# Fitting a nanobody to a JAB domain-containing protein

This site on a JAB domain-containing protein posed a mixed chemical problem. Leucines and aromatic rings from its strands, helices and loops lay among polar and charged groups, so a binder had to cover greasy surface without stranding those groups away from water. Every structure and binding outcome here was predicted by computer, and none was measured.

Target sequence: MNDDLLRLWTPLTERCGFLLNDGSIVECQNVHEQPEIGFEITPASIRQYEDQIAATWHTHPRTGPNLSAEDYRAFQAWPRWFHYIIGEHDVWCYYVRNNAVILLDEDDLSAWLPEGTAPGTD

Starting nanobody: QLQLVETGGGLVKPGGSLRLSCVVSGFIYLFTIDAWVRQAPGKELEWVSSISEIFDSTYYEDSVKGRFTISTDNAKNTLYLQMSSLKPEDTAVYYCARVDLQEGDKVYWGQGTQVTVSS

Structure prediction before any mutation:
């Protein structure tokens, strides 16, 4: 997954799109006024894939996969999806819980198991 | 609506092997964590193993590490637990579970399959 996403990185403008539940990567037109520093996906593009969407992705040509303030606000508007940011060398994934945008971290894995079903909790 | 069905349980002698399968049917979710959990008679549920496609990682409870292997077959939408070097202490009902990370950590459970390790 991350290797395929890293191949989307380009040096000039932000690219964006979706990751579908079947694992397909689809690219959308970036309609942002300044595509070198931001991304925007149209409502029509969202409606085309709507129930199939598992995640958004977009690239950062100049920075790492850290959240910008604009990214944070965009992800808050899509609380049901996961969100990939693709830097030149790294891919990070974020999710939304209680209107906060949170970096998906492997150390949180035990919190995803049912209560009382993780006997190996050290 | 997601359904999980375990198969492959049975009676086996100590030192033997079994392969459990969990077939998942219904809507496919990309962001999931799959697990095997067991319950021995008179005991609480015990987590055995998990696999995460997100982190491309596998995890094991200490007493099964090196003896059990969790895996998936995406083409068949199937979760496996290969058990080897089985001990009487492994006797339990084994459940598969899928955590859907998109639906607020909703957990789907199978019906369970009995594994009995006995002379």
């Amino acid at each position: 997954m991350n290797d395929d996403l890293l191949r989307l990185w380009t040096p000039l403008t932000e690219r964006c799109g979706f990751l579908l539940n079947d694992g397909s990567i689809v690219e959308c037109q970036n309609v942002h006024e300044q595509p070198e520093i931001g991304f925007e996906i149209t409502p029509a593009s969202i409606r085309q894939y709507e129930d199939q969407i598992a995640a958004t992705w977009h690239t950062h040509p100049r920075t790492g996969p850290n959240l910008s303030a604009e990214d944070y606000r965009a992800f808050q508007a899509w609380p049901r999806w996961f969100h990939y940011i693709i830097g030149e060398h790294d891919v990070w994934c974020y999710y939304v819980r209680n209107n906060a945008v949170i970096l998906l971290d492997e150390d949180d894995l035990s919190a995803w198991l049912p209560e009382g079903t993780a006997p190996g909790t050290d | 609506q997601l359904q999980l069905v375990e198969t492959g349980g049975g009676l086996v002698k100590p030192g033997g092997s079994l392969r459990l399968s969990c077939v998942v049917s219904g809507f496919i979710y990309l962001f999931t964590i799959d697990a095997w959990v067991r319950q021995a008679p008179g005991k609480e549920l015990e987590w055995v193993s998990s696999i995460s496609e997100i982190f491309d990682s596998t995890y094991y409870e200490d007493s099964v590490k090196g003896r059990f292997t969790i895996s998936t077959d995406n083409a068949k939408n199937t979760l496996y637990l290969q058990m080897s070097s089985l001990k009487p202490e492994d006797t339990a009902v084994y459940y598969c579970a899928r955590v859907d990370l998109q639906e607020g950590d909703k957990v789907y459970w199978g019906q369970g399959t009995q594994v009995t390790v006995s002379s």

Numbering runs sequentially along each chain and follows no antibody scheme. At the start, the binder's CDR1 lay against target L19, N21 and F82, CDR2 against L104 and E106, and CDR3 against F82, R97 and W112. Each variant was made from the best design so far, called the reference, and compared with it.

## Variant 1: F55I+D105N

F55I+D105N was predicted to weaken binding. Binder F55 in CDR2 had rested on target L104, D105 and E106, while the binder's own D105 in CDR3 formed a salt bridge with target R97. The variant lost both ring and charge and could not be placed reliably, so neither edit could be singled out.

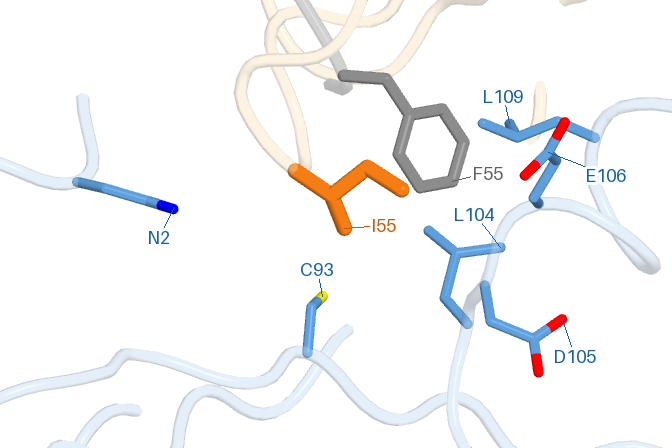
F55I beside target L104, D105 and E106, with the old side chain gray, the new one orange and target residues blue. The close-ups each come from a single predicted structure, whose polar contacts are dashed; the discussion ignores those that don't recur across predictions.

## Variant 2: L30Y

With L30Y, the modelled interface improved. This CDR1 position kept its packing against target L19 and N21 and its backbone hydrogen bond to N21, while trading A54 for M1 and G23. Binder F31 also picked up target L19. The longer aromatic side chain probably covered this patch more fully, and the variant became the reference.

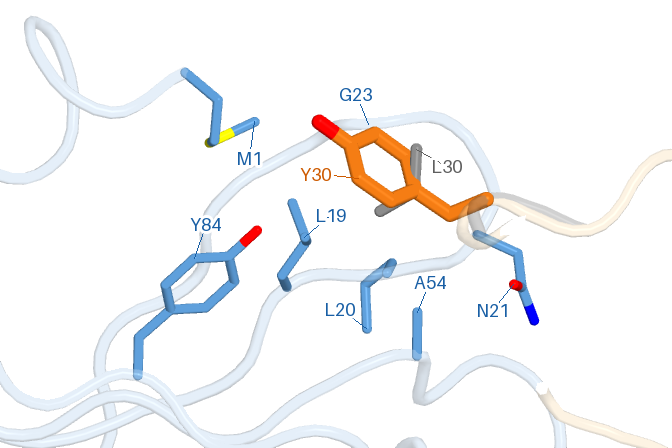
L30Y among target M1, L19, N21, G23 and A54.

## Variant 3: F55N+V99W

F55N+V99W diminished predicted binding. The small, polar N55 retained target L104 but gave up D105, E106 and L109. In CDR3, W99 pressed against target W112, which valine had only grazed. The binder shifted, gaining some contacts but losing Y30's hold on target L19 and its hydrogen bond to N21. Either edit could have been responsible.

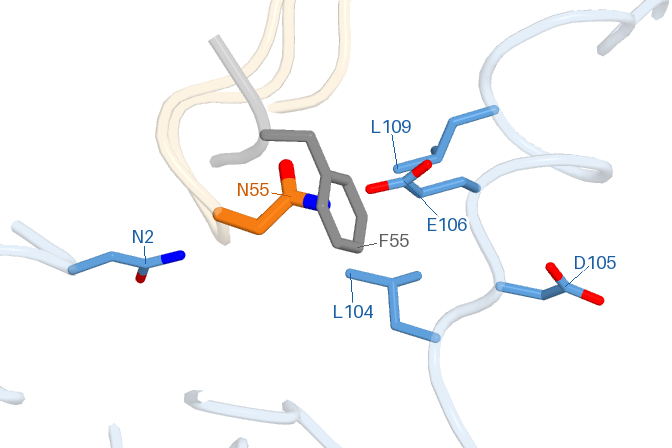
F55N near target L104, D105, E106 and L109.

## Variant 4: G104D

G104D left predicted binding essentially unchanged and was not kept. Neither glycine nor aspartate at this CDR3 position made a lasting target contact, so the added charge presumably stayed in solvent. Framework L45 lost target T117 at no evident cost.

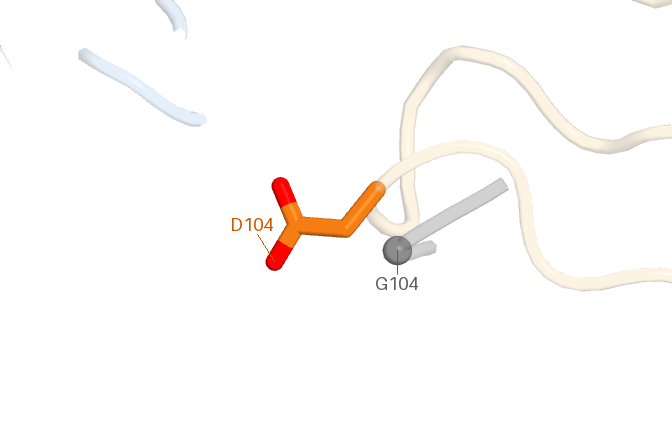
G104D, with no target residue close enough to be drawn.

## Variant 5: S52F

The modelled interface deteriorated sharply with S52F. The CDR2 serine had just brushed target L109, whereas phenylalanine settled against both L104 and L109. However, binder I33 lost target L109, F55 lost target D105, and Y30 lost its backbone hydrogen bond. The ring seemed to gain its contacts by disturbing residues that were already well seated.

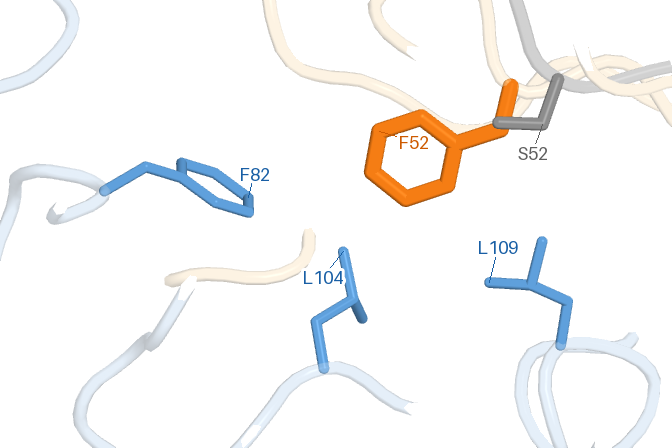
S52F with target F82, L104 and L109.

## Variant 6: D105G

Predicted binding held about steady with D105G, and the reference stayed. The salt bridge to target R97 vanished, as did binder L101's backbone hydrogen bond to it, leaving glycine skimming target W112. The charge pair may have been worth little in water, or binder F31's new contact with target C93 may have compensated.

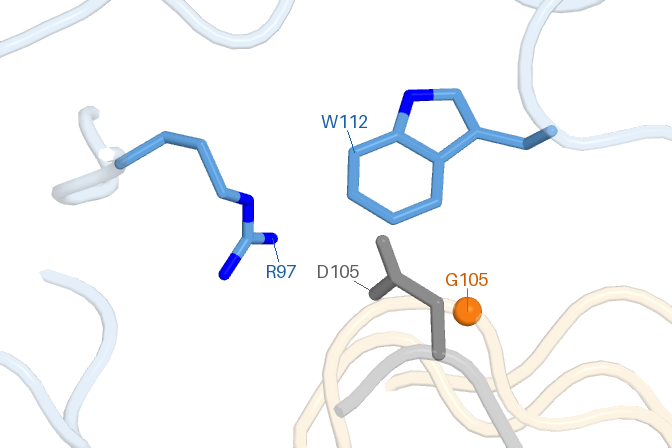
D105G beside target R97 and W112.

## Variant 7: Y59Q

Y59Q was predicted to weaken binding greatly. The CDR2 tyrosine had hydrogen-bonded to target E106 while lying against E106 and L109. Glutamine still touched L109 but bonded to the target backbone at E106, D107 and L109, and distant binder Y30 lost its L19 contact and N21 hydrogen bond. Apparently a flexible amide could not replace the ring in positioning the binder.

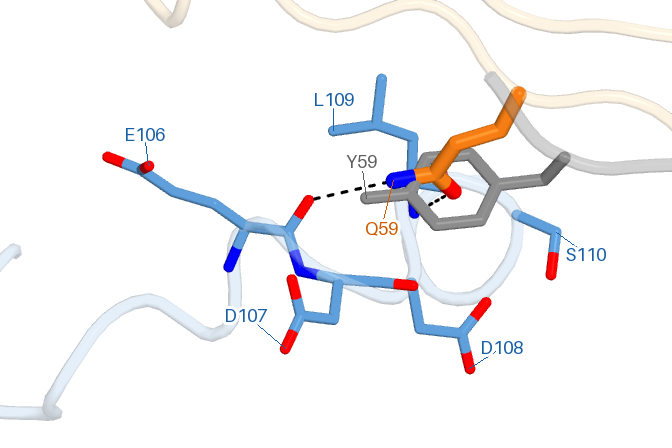
Y59Q alongside target residues E106 through S110.

## Variant 8: Y29R+V99L

Y29R+V99L was predicted to boost binding. Leucine turned a glancing contact with target W112 into real packing. In CDR1, R29 grazed target N21, as tyrosine had, and also approached D51, suggesting some charge attraction. Binder Q102 gained a hydrogen bond to target N21. The edits could not be separated here, and both joined L30Y in the reference.

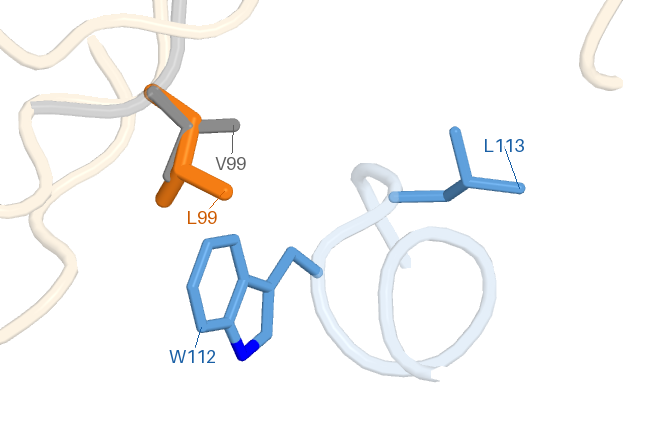
V99L next to target W112 and L113.

## Variant 9: F31M+Q102S

Predicted binding fell steeply with F31M+Q102S. F31 in CDR1 had nestled among target L19, A54, A55, F82 and Y84, while Q102 in CDR3 bonded to N21 and leaned on A54 and F82. No dependable pose emerged. Removing the ring and shortening the glutamine plausibly left their shared patch poorly covered.

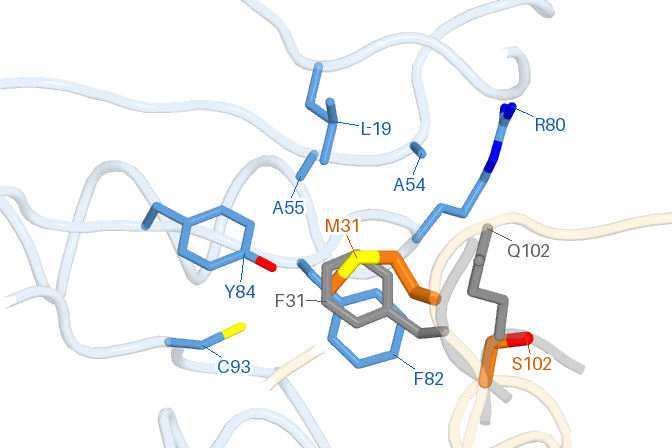
F31M+Q102S with target L19, A54, A55, F82 and Y84.

## Variant 10: F31K+Q102K

F31K+Q102K also greatly weakened predicted binding, and the binder's placement became uncertain. Lysines here would bring charge to the nonpolar surface around target A54 and F82 that F31 and Q102 had covered. Burying an unpaired charge is costly, which offered a likely explanation, although neither position was tested alone.

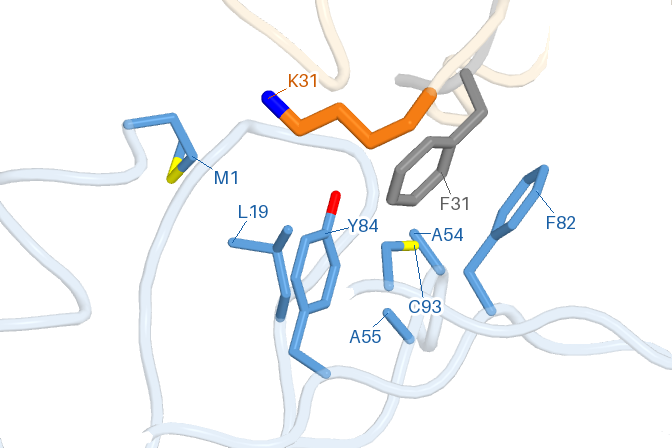
F31K among target L19, A54, A55, F82 and Y84.

## Variant 11: R29E

R29E made the modelled interface deteriorate severely. Arginine had made only light contact with target N21 and D51, yet the glutamate variant found no convincing pose. Lost packing hardly explained so large an effect, and repulsion from D51 was a more plausible cause.

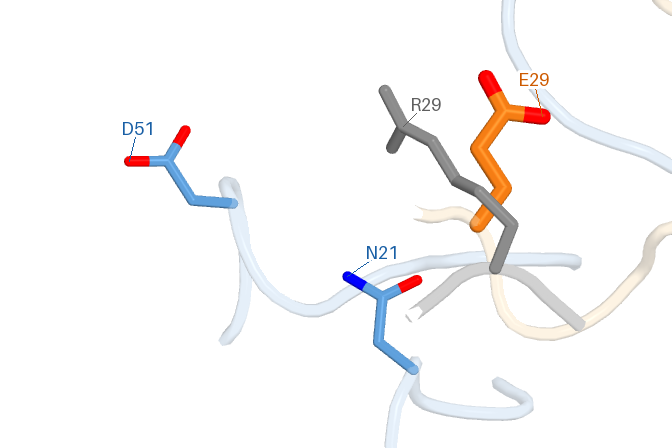
R29E near target N21 and D51.

## Variant 12: L99V+G104D

L99V+G104D was predicted to strengthen binding and became the reference. The restored valine sat against target P114, whereas leucine had engaged W112, and D104 lightly touched target R97 where glycine had no stable partner. Binder D105 now packed against and hydrogen-bonded to W112, and I28 reached target N21. Since G104D alone had been neutral, the gain probably depended on context, perhaps because the smaller valine let CDR3 resettle.

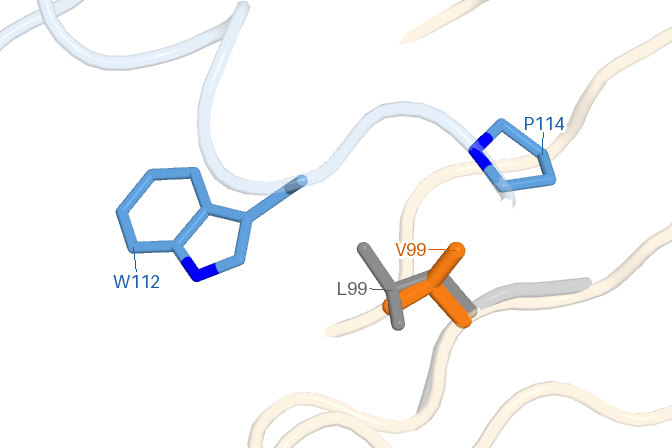
L99V with target W112 and P114.

## Variant 13: R29N+S50T

R29N+S50T strongly diminished predicted binding. N29 still brushed target N21 and now also A54, while CDR2 position 50 stayed at the fringe of target L113. Binder I28 lost target N21 and V99 lost P114, although F55 gained L109. These modest changes did not explain the size of the drop, to which the lost charge or threonine's branching may have contributed.

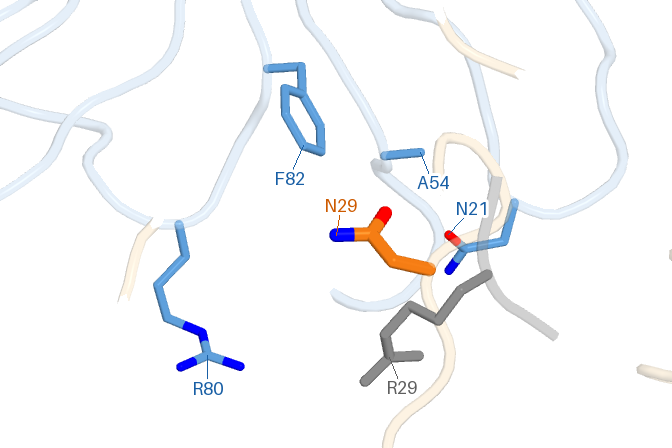
R29N near target N21, A54, R80 and F82.

## Variant 14: R29Y+Y30L

Restoring the original CDR1 with R29Y+Y30L weakened predicted binding. L30 returned to target A54 and relinquished M1 and G23, Y29 only skimmed N21 and R80, and binder I28 lost N21. This agreed with the earlier benefit of Y30, though losing arginine may also have mattered.

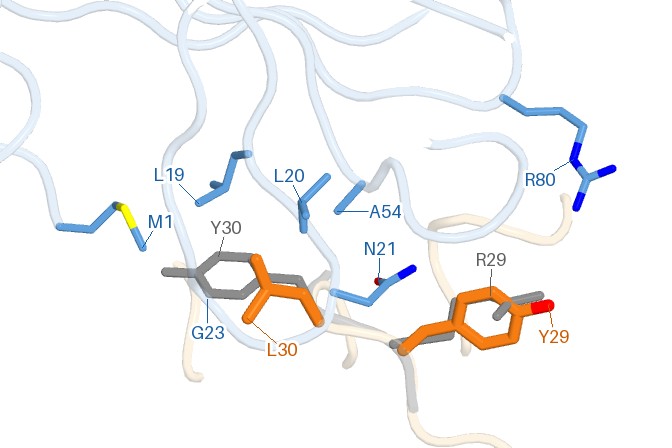
R29Y+Y30L with target M1, L19, N21, G23, A54 and R80.

## Variant 15: I28P+D105G

The modelled interface deteriorated with I28P+D105G. Proline in CDR1 loosened the contact with target N21. Glycine gave up the salt bridge to target R97 and the hydrogen bond and close packing with W112, and binder L101 again lost its bond to R97. D105G had been tolerated before the aspartate engaged W112, so that result could not pin this loss on proline.

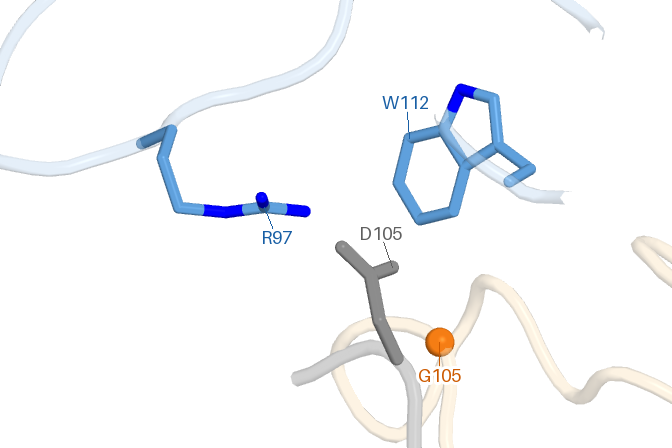
D105G with target R97 and W112.

## The final design: Y29R+L30Y+G104D

Variant 12 was the best overall. Its predicted binding was far stronger than that of the starting nanobody, although its interface was modelled with only moderate confidence.

Final sequence: QLQLVETGGGLVKPGGSLRLSCVVSGFIRYFTIDAWVRQAPGKELEWVSSISEIFDSTYYEDSVKGRFTISTDNAKNTLYLQMSSLKPEDTAVYYCARVDLQEDDKVYWGQGTQVTVSS

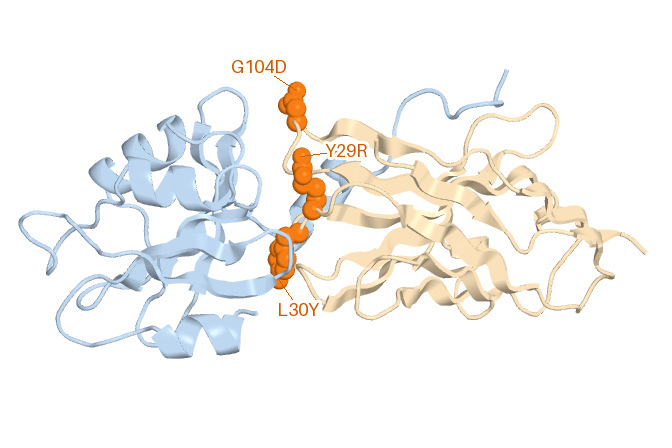
The whole final complex, with the target pale blue, the binder pale orange and the side chains changed by Y29R+L30Y+G104D as orange spheres.

## What this target wants from a binder

The predictions favored aromatic side chains over the nonpolar patches: binder Y30 by target M1 and L19, F31 by F82 and Y84, F55 by L104, and Y59 by E106 and L109. Single edits supported the tyrosines, whereas the phenylalanines were changed only in pairs with other edits. Binder L101 covered target F82 and W112, while V99, V107 and framework W47 and W109 lined the loop around target L113 and P114.

Among polar residues, the predictions favored arginine at binder position 29, the only difference between the final design and the neutral variant 4. The best model also had Q102 bonded to target N21 and aspartates at binder positions 104 and 105 near target R97, though neither aspartate showed a benefit when tested alone.

The predictions argued against an acid at binder position 29, a bulky ring at 52 and an amide in place of Y59, and, from paired edits, against lysines at 31 and 102. New local contacts were a poor bargain whenever they came with the loss of Y30's backbone hydrogen bond to target N21.